# Mutating a minibinder against a DUF305 domain-containing protein

The target is a DUF305 domain-containing protein from Hyphomicrobiales.

Target sequence: MKVFPIAFMMTAAIGASAFTGSAFAQNVETVQMIAQHHKQPNEQKKINDHDEKAQAPSTIAYERANEKMHKNMMVPLTGDADQDFVRSMIPHHKGAIDMAKVVLRYGQDPKIKKLAENVINAQEKEIKEMQDWLNKHSKN

Starting binder sequence: DDELSDIELEELYAAAQDMYDGYEDYRNGQIDDEEARAFFKGMSDDEVRAIRALILLIEEILRRRNQ

In silico complex, binder last:
């Protein structure tokens, strides 16, 4: 169980609302409306953190994936090795998938991109398995 | 020059992804916070579909732009 911080959309979305693609603009407007209309109990995440260093977009994406994975793996341990494995390994796999998607967006090496695709496919299947196991075995 | 930068798209992507992940956590009964649960309970199916579509569109834009 975790408190979910919902992203600040206002600063980044200003340019998005100027984007010319009709479907893209409609989805951006919908997400902006959701964020504004459904007030969120979130920690303030980088809304006013504009001390931008010249970082590559991939670096920013990898750092976010790692930070999210680390936070989500901080599950309370129960002493049941099976449940503790599954509950921590689901967010671990989601983080690996997030990182694989970063290299699919920004990577140039076809061998690494192929590896990333294999990671996504395999770990999506494992997440499904672990979620199904939890649904059958976790009542608490 | 009216296009969003890769960094701006990553910020929008992160926001949409966090929102979608939270909705999935809500659906799986994994949100303890009362305000967060109320937020996700109020999301319509159309809103969830828009968030997912935006995530996929941004992934495709960035993938093609950076080939």
């Amino acid at each position: 169980m975790k408190v979910f911080p919902i992203a600040f959309m206002m600063t980044a979305a200003i340019g998005a609302s100027a984007f010319t693609g009709s479907a893209f603009a409609q989805n951006v407007e919908t997400v902006q409306m959701i964020a504004q209309h459904h007030k969120q109990p979130n920690e303030q995440k980088k809304i006013n953190d504009h001390d931008e260093k010249a970082q590559a977009p991939s670096t920013i994406a990898y750092e976010r994936a790692n930070e999210k994975m680390h936070k989500n793996m901080m599950v309370p341990l129960t002493g049941d090795a099976d449940q503790d494995f599954v509950r921590s390994m689901i967010p671990h796999h989601k983080g690996a998938i997030d990182m694989a998607k970063v290299v699919l967006r920004y990577g140039q090496d076809p061998k690494i991109k192929k590896l990333a695709e294999n990671v996504i496919n395999a770990q999506e299947k494992e997440i499904k398995e672990m979620q199904d196991w939890l649904n059958k075995h976790s009542k608490n | 020059d009216d296009e969003l930068s890769d960094i701006e798209l990553e910020e929008l992507y992160a926001a949409a992804q966090d929102m979608y992940d939270g909705y999935e956590d809500y659906r799986n009964g994994q949100i303890d916070d009362e305000e967060a649960r109320a937020f996700f309970k109020g999301m319509s199916d159309d809103e969830v579909r828009a968030i997912r579509a935006l995530i996929l569109l941004i992934e495709e834009i960035l993938r093609r732009r950076n080939q």

All structures and binding effects described here are predicted by computation, and none is measured.

## Contacts around target Arg105 and Tyr106

Step 1 makes Glu10→Gln, Asp32→Pro, Glu47→Met and Leu62→Tyr in the starting binder. Glu10 forms a salt bridge with target Arg105 and a hydrogen bond with target Tyr106, and Leu62 lies against both. Asp32 touches target Met1, and Glu47 touches target Ile34.

In this variant, the predicted bond with the target is far weaker than in the starting design. No reliable bound structure emerges, though disturbing both partners of target Arg105 and Tyr106 is a plausible cause.

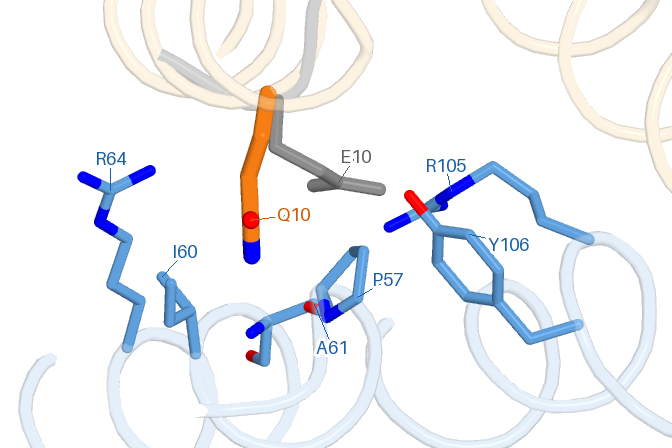
Glu10→Gln is overlaid on the starting pose near target Arg64, Arg105 and Tyr106, with the old side chain gray, the new one orange and target residues blue. Here and below, any dashes link polar atoms that lie close in one sampled model; the text follows the consensus of the predictions, so the two can differ.

Step 2 makes Glu11→Asp, Gln17→Asp, Ile31→Leu and Asn66→His. Glu11 only grazes target Ala12 and Arg64, as Gln17 does target Asp98 and Ile31 target Met1. Asn66 rests on target Tyr106 and has a backbone hydrogen bond with target Gln108.

Swapped into the starting design, these mutations boost predicted binding, and the variant becomes the working design. Asp11 forms a salt bridge with target Arg64, and Asp17 forms one with target Lys68 despite sitting near the like-charged target Asp98. His66 keeps the old contacts, Leu31 remains marginal, and binder positions 4, 7 and 12 lose some packing. Better charge pairing may explain the gain, but no mutation is tested alone.

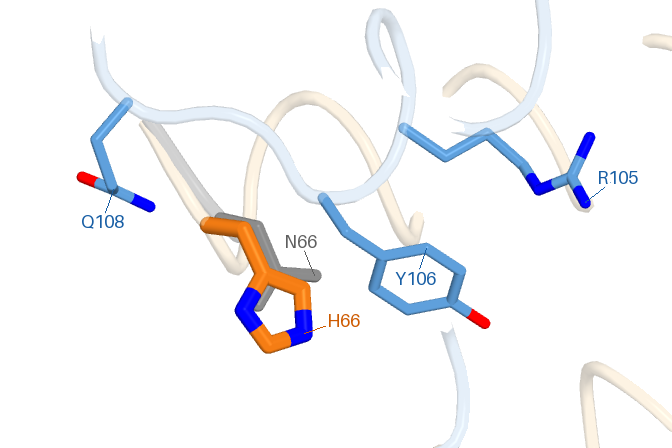
Asn66→His is shown with target Arg105, Tyr106 and Gln108.

## The nonpolar surface at target Ile34

Step 3 makes Leu4→Trp, Met19→Trp, Phe39→Leu and Leu62→Glu. Leu4 touches target Ala16, while Met19 reaches target Phe4, Met9, Ile34 and Ala35. Phe39 covers target Ile34, His37 and His38, and Leu62 meets target Arg105 and Tyr106.

This form of the binder is predicted to grip the target far less tightly and is discarded. Its placement is uncertain. The bulky tryptophans may crowd the interface, while positions 39 and 62 may lose useful packing.

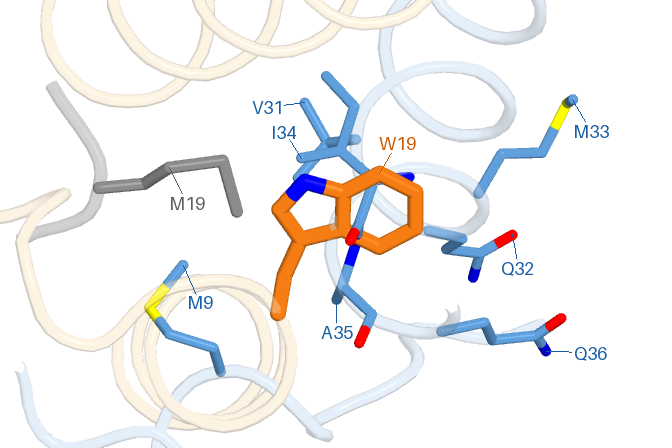
Met19→Trp is overlaid on the earlier pose near target Met9, Val31, Ile34 and Ala35.

Step 4 makes Met19→Leu, Glu47→Met and Leu57→Gln. Met19 contacts target Phe4, Met9, Ile34 and Ala35, Glu47 also touches target Ile34, and Leu57 rests on target Phe24.

The variant shows improved predicted binding and becomes the working design. Leu19 and Met47 both lie against target Ile34, and Gln57 stays on target Phe24 while adding a hydrogen bond to target Asn27. Leucine may fit the nonpolar surface better than the more flexible methionine at position 19, although the three contributions cannot be separated here.

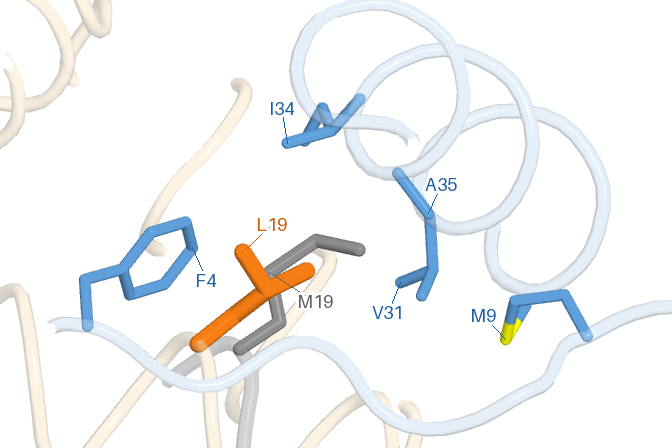
Met19→Leu is shown with target Phe4, Met9, Val31, Ile34 and Ala35.

## Charge pairs at target Arg64 and Arg105, and packing at Val31

Step 5 makes Asp11→Ile, Arg63→Val and His66→Met. Asp11 pairs with target Arg64, Arg63 brushes target Leu104, Arg105 and Glu117, and His66 leans on target Tyr106.

Binding is computed for these mutations, which hurt it severely, so they are dropped. Ile11 trades the salt bridge for packing against target Met10, Ala12 and Ile14, while Val63 and Met66 change little. Binder Glu10 loses its backbone hydrogen bond to target Arg64, although some packing is gained elsewhere. Rearrangement around that arginine may contribute, but the contacts do not clearly explain so large a loss.

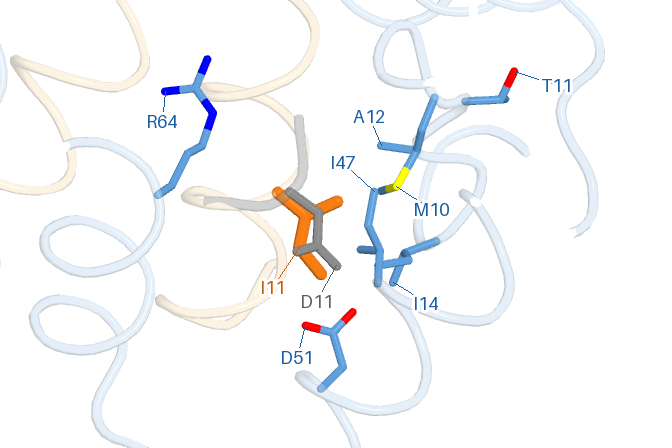
Asp11→Ile is shown with target Met10, Ala12, Ile14 and Arg64.

Step 6 makes Leu4→His, Ile51→Lys, Glu59→Asp and Gln67→Arg. Leu4 contacts target Ile14 and Phe24, and Ile51 sits against target Val31 and Ile34. Glu59 pairs with target Lys101, and Gln67 scarcely reaches target Lys113.

In this variant, the modelled association is far weaker than in the working design, which is retained. No dependable binding position is found. A likely liability is Lys51, which would put a charge against two nonpolar side chains.

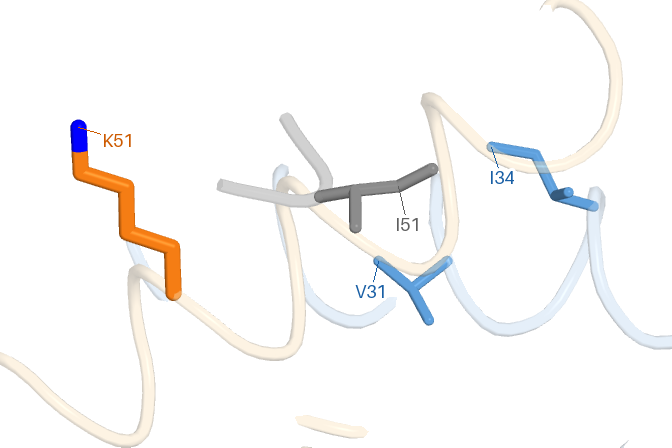
Ile51→Lys is overlaid on the earlier pose beside target Val31 and Ile34.

Step 7 makes Glu8→Asp, Asp11→Ser, Asp32→Gly and Met43→Ile. Glu8 has no consistent partner, Asp11 pairs with target Arg64, Asp32 touches target Met1, and Met43 grazes target Ile34.

Introduced into the working design, the mutations greatly impair predicted binding and are not kept. The complex cannot be modelled reliably, and the old contacts offer little explanation. Aspartate and serine are relatively poor helix formers, so the binder's first helix may be less stable.

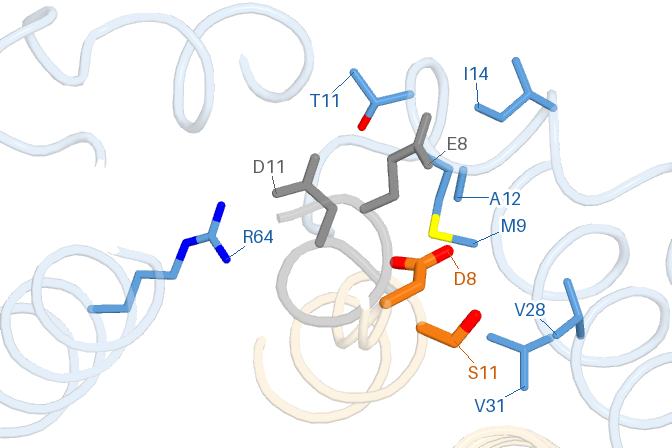
Asp11→Ser and Glu8→Asp are overlaid on the earlier pose near target Ala12, Ile14 and Arg64.

Step 8 makes Asp1→Met, Glu10→Leu, Tyr13→Gln and Asp18→Met. Asp1 touches target Phe24, and Glu10 has polar links to target Arg64, Arg105 and Tyr106. Tyr13 lies against target Arg105 and hydrogen-bonds to it, while Asp18 pairs with target Lys68.

This form is expected to hold the target far less tightly, so the working design stands. Its bound geometry is unresolved, but removing two acids and an aromatic ring probably spoils the match to the target's basic residues.

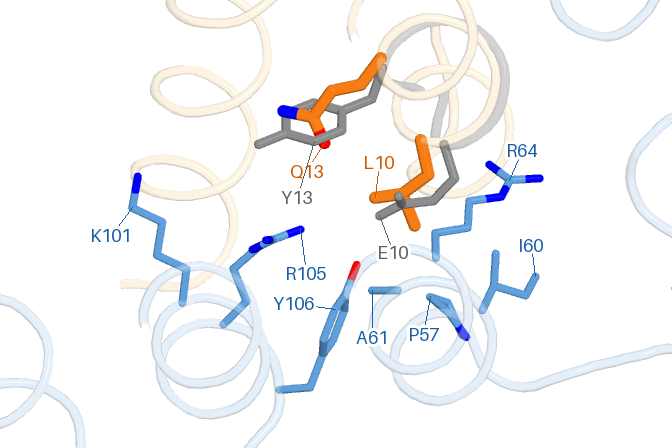
Glu10→Leu and Tyr13→Gln are shown with target Arg64, Lys101, Arg105 and Tyr106.

## The binder's third helix

Step 9 makes Gly22→Arg, Asp25→Pro, Leu54→Phe and Glu59→Leu. Gly22 lightly touches target Phe4, and Asp25 and Glu59 pair with target Lys2 and Lys101, respectively. Leu54 nests among target Phe24, Asn27, Val28 and Val31.

The variant shows sharply reduced predicted binding and is set aside. With no trustworthy pose, several causes remain possible: proline may break the first helix, phenylalanine may overfill its site, and two salt bridges can no longer form.

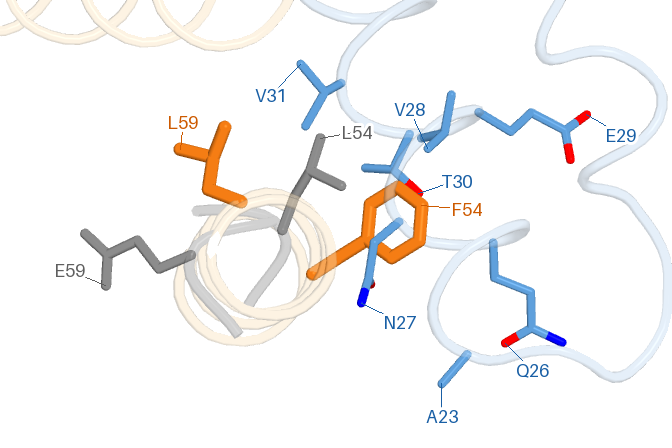
Leu54→Phe and Glu59→Leu are overlaid on the earlier pose, with target Asn27, Val28 and Val31 drawn.

Step 10 makes Ala36→Thr, Ile51→Lys, Ile61→Val and Leu62→Pro. Ala36 brushes target Phe4. Ile51 contacts target Val31 and Ile34, Ile61 target Phe24, and Leu62 target Arg105 and Tyr106.

Binding is modelled for this set, which hurts it badly, and the working design is unchanged. The binder finds no well-defined position. Lys51 again brings charge to a nonpolar site, and Pro62, lacking a backbone amide hydrogen, probably distorts the helix.

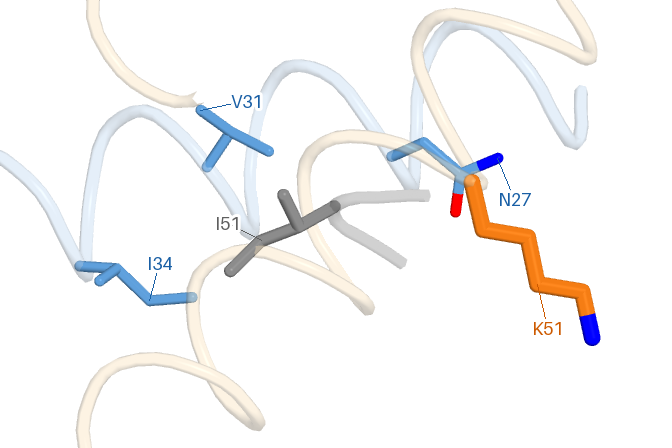
Ile51→Lys is overlaid on the earlier pose near target Asn27, Val31 and Ile34.

Step 11 makes Asp1→Phe, Asp25→Tyr, Met43→Trp and Arg63→Trp. Asp1 touches target Phe24, and Asp25 pairs with target Lys2. Met43 only skims target Ile34, as Arg63 does target Leu104, Arg105 and Glu117.

In this variant, the computed interaction is far weaker than in the working design, and nothing carries forward. Its contacts cannot be assigned. Four large aromatic groups may be hard to accommodate, and losing the acid at position 25 may also matter.

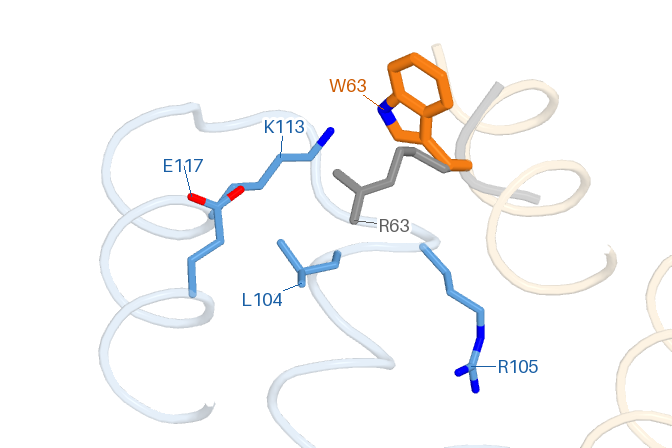
Arg63→Trp is overlaid on the earlier pose near target Leu104, Arg105, Lys113 and Glu117.

## Packing at target Pro57, His38 and Ile34

Step 12 makes Ile7→Leu, Ala15→Ile, Phe40→Tyr and Leu56→Ala. Ile7 contacts target Pro57 and Ile60, Ala15 target Met9, and Phe40 target Phe4. Leu56 has no regular partner.

Swapped into the working design, these mutations boost predicted binding, and all carry forward. Tyr40 both rests on target His38 and hydrogen-bonds to it. Leu7 keeps target Pro57, Ile15 grazes target Val31 and Ala35, and Ala56 still lacks a partner. Binder Leu19 gains packing with target Ala35 and His38, as does binder Glu10 with target Ala61. A tyrosine hydroxyl suits histidine's polar ring, so a closer fit there may contribute, though its effect is not isolated.

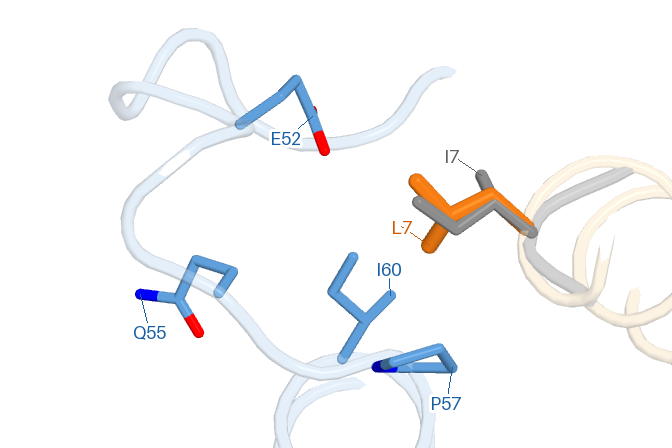
Ile7→Leu is shown with target Glu52, Gln55, Pro57 and Ile60.

Step 13 makes Ser44→Thr, Met47→Glu, Arg52→Lys and Gln57→Ser. Ser44 and Arg52 make no persistent contact. Met47 touches target Ile34, while Gln57 meets target Phe24 and hydrogen-bonds to target Asn27.

This form is predicted to grip the target about as tightly and is not adopted. Glu47 and Ser57 preserve the packing, binder Ile58 gains contact with target Phe24, and Thr44 and Lys52 remain unengaged. Neither methionine at position 47 nor the hydrogen bond from position 57 appears essential.

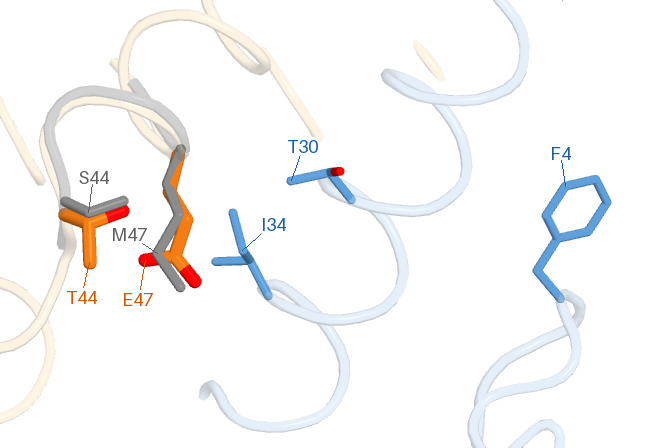
Met47→Glu and Ser44→Thr are shown with target Phe4, Thr30 and Ile34.

## Aromatic contacts on binder and target

Step 14 makes Tyr13→Asn, Asp25→Thr and Glu35→Asp. Tyr13 holds target Arg105 through packing and a hydrogen bond. Asp25 now pairs with target Lys94, and Glu35 with target Lys39.

The variant shows reduced predicted binding and is dropped. Asn13 hardly reaches the arginine, Thr25 and Asp35 lose their partners, and binder Asp17 loses its salt bridge to target Lys68. Shorter reach at positions 13 and 35, together with lost charge at 25, probably accounts for the decline.

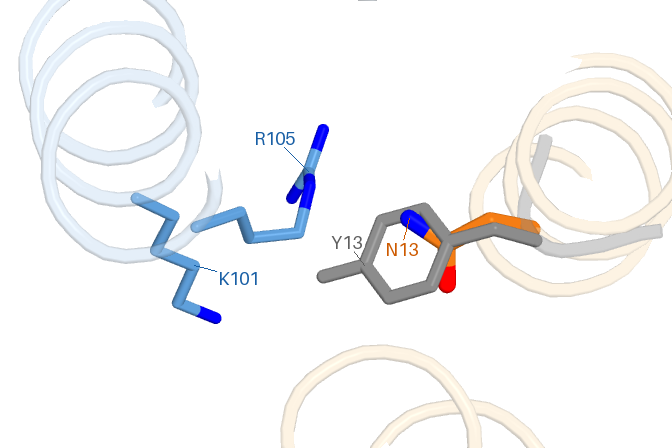
Tyr13→Asn is shown with target Lys101 and Arg105.

Step 15 makes Tyr13→Trp, Phe39→Leu and Gln57→Leu. Tyr13 engages target Arg105, Phe39 spans target Ile34, His37 and His38, and Gln57 contacts target Phe24 and Asn27.

Binding is computed for this combination, which hurts it greatly, so the working design stays. The binder shifts on the target, Trp13 moves onto target Asp98, and Leu39 and Leu57 make no lasting contact. Because leucine at position 57 packs against the target in earlier designs, the changes at 13 and 39 are the likelier causes.

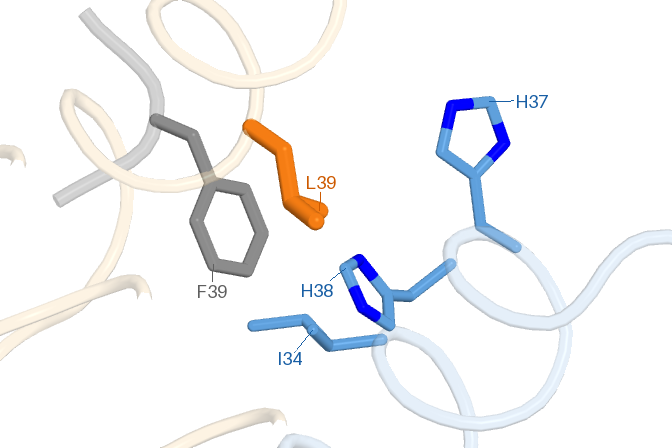
Phe39→Leu is shown with target Ile34, His37 and His38.

Step 16 makes Asp2→Ile, Leu4→Met, Asp11→Gln and Ala50→His. Asp2 brushes target Ile14, and Leu4 contacts target Ile14 and Phe24. Asp11 pairs with target Arg64, and Ala50 rests on target Thr30.

In this variant, the predicted bond is about as strong as in the working design, which is kept. Ile2 and Met4 lie against target Phe24, and His50 against target Asn27 and Thr30. Gln11 has no stable partner, and binder Leu7, Glu10 and Phe39 lose some contact. The new packing may offset these losses, and the salt bridge at position 11 appears dispensable in this setting.

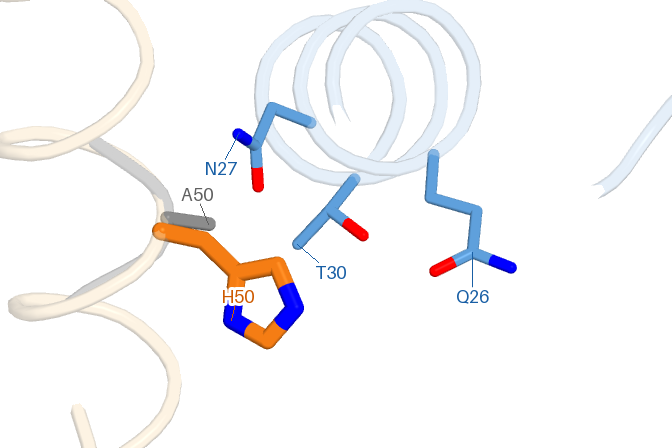
Ala50→His is shown with target Gln26, Asn27 and Thr30.

## The whole interface

The best design is the product of step 12, which also carries the mutations of steps 2 and 4. Its predicted binding is far better than that of the starting design, and its interface is modelled with confidence.

Final binder sequence: DDELSDLELEDLYAIADDLYDGYEDYRNGQLDDEEARAFYKGMSDDMVRAIRALIAQIEEILRRRHQ

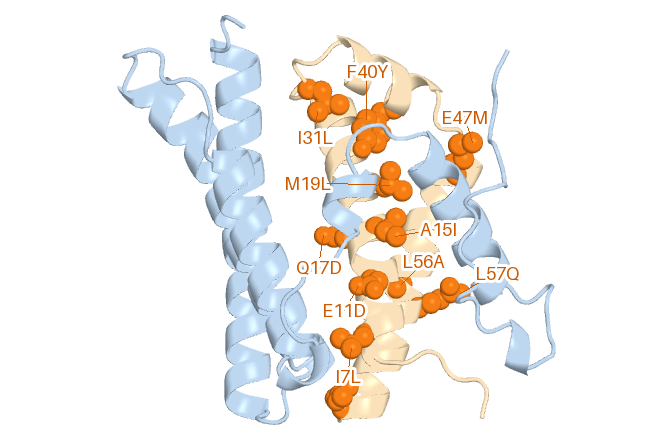
The final complex shows the target in pale blue and the binder in pale orange, with side chains that differ from the start as orange spheres.

Since mutations always come in groups, preferences at single positions are inferences. The predictions favor an acidic binder face opposite the target's basic residues. Binder Glu10 engages target Arg105 and Tyr106, supported by Tyr13 and Leu62, and every variant replacing one of these three fares worse. Binder Asp17, Asp18 and Asp21 surround target Lys68, while Asp11, Asp25 and Glu35 reach target Arg64, Lys94 and Lys39, respectively.

Along target Phe24, Val28, Val31 and Ile34, the predictions favor medium-sized aliphatic side chains, namely binder Leu19, Ile51, Leu54 and Ile61. Beside target His38 they favor the aromatic rings of binder Phe39 and Tyr40. Binder positions 4, 11, 47, 50 and 57 tolerate some substitutions. The changes to avoid, by these predictions, are lysine at 51, proline within a helix, bulky aromatics at 19 or 54, leucine at 39, and loss of the acids at 10 and 25.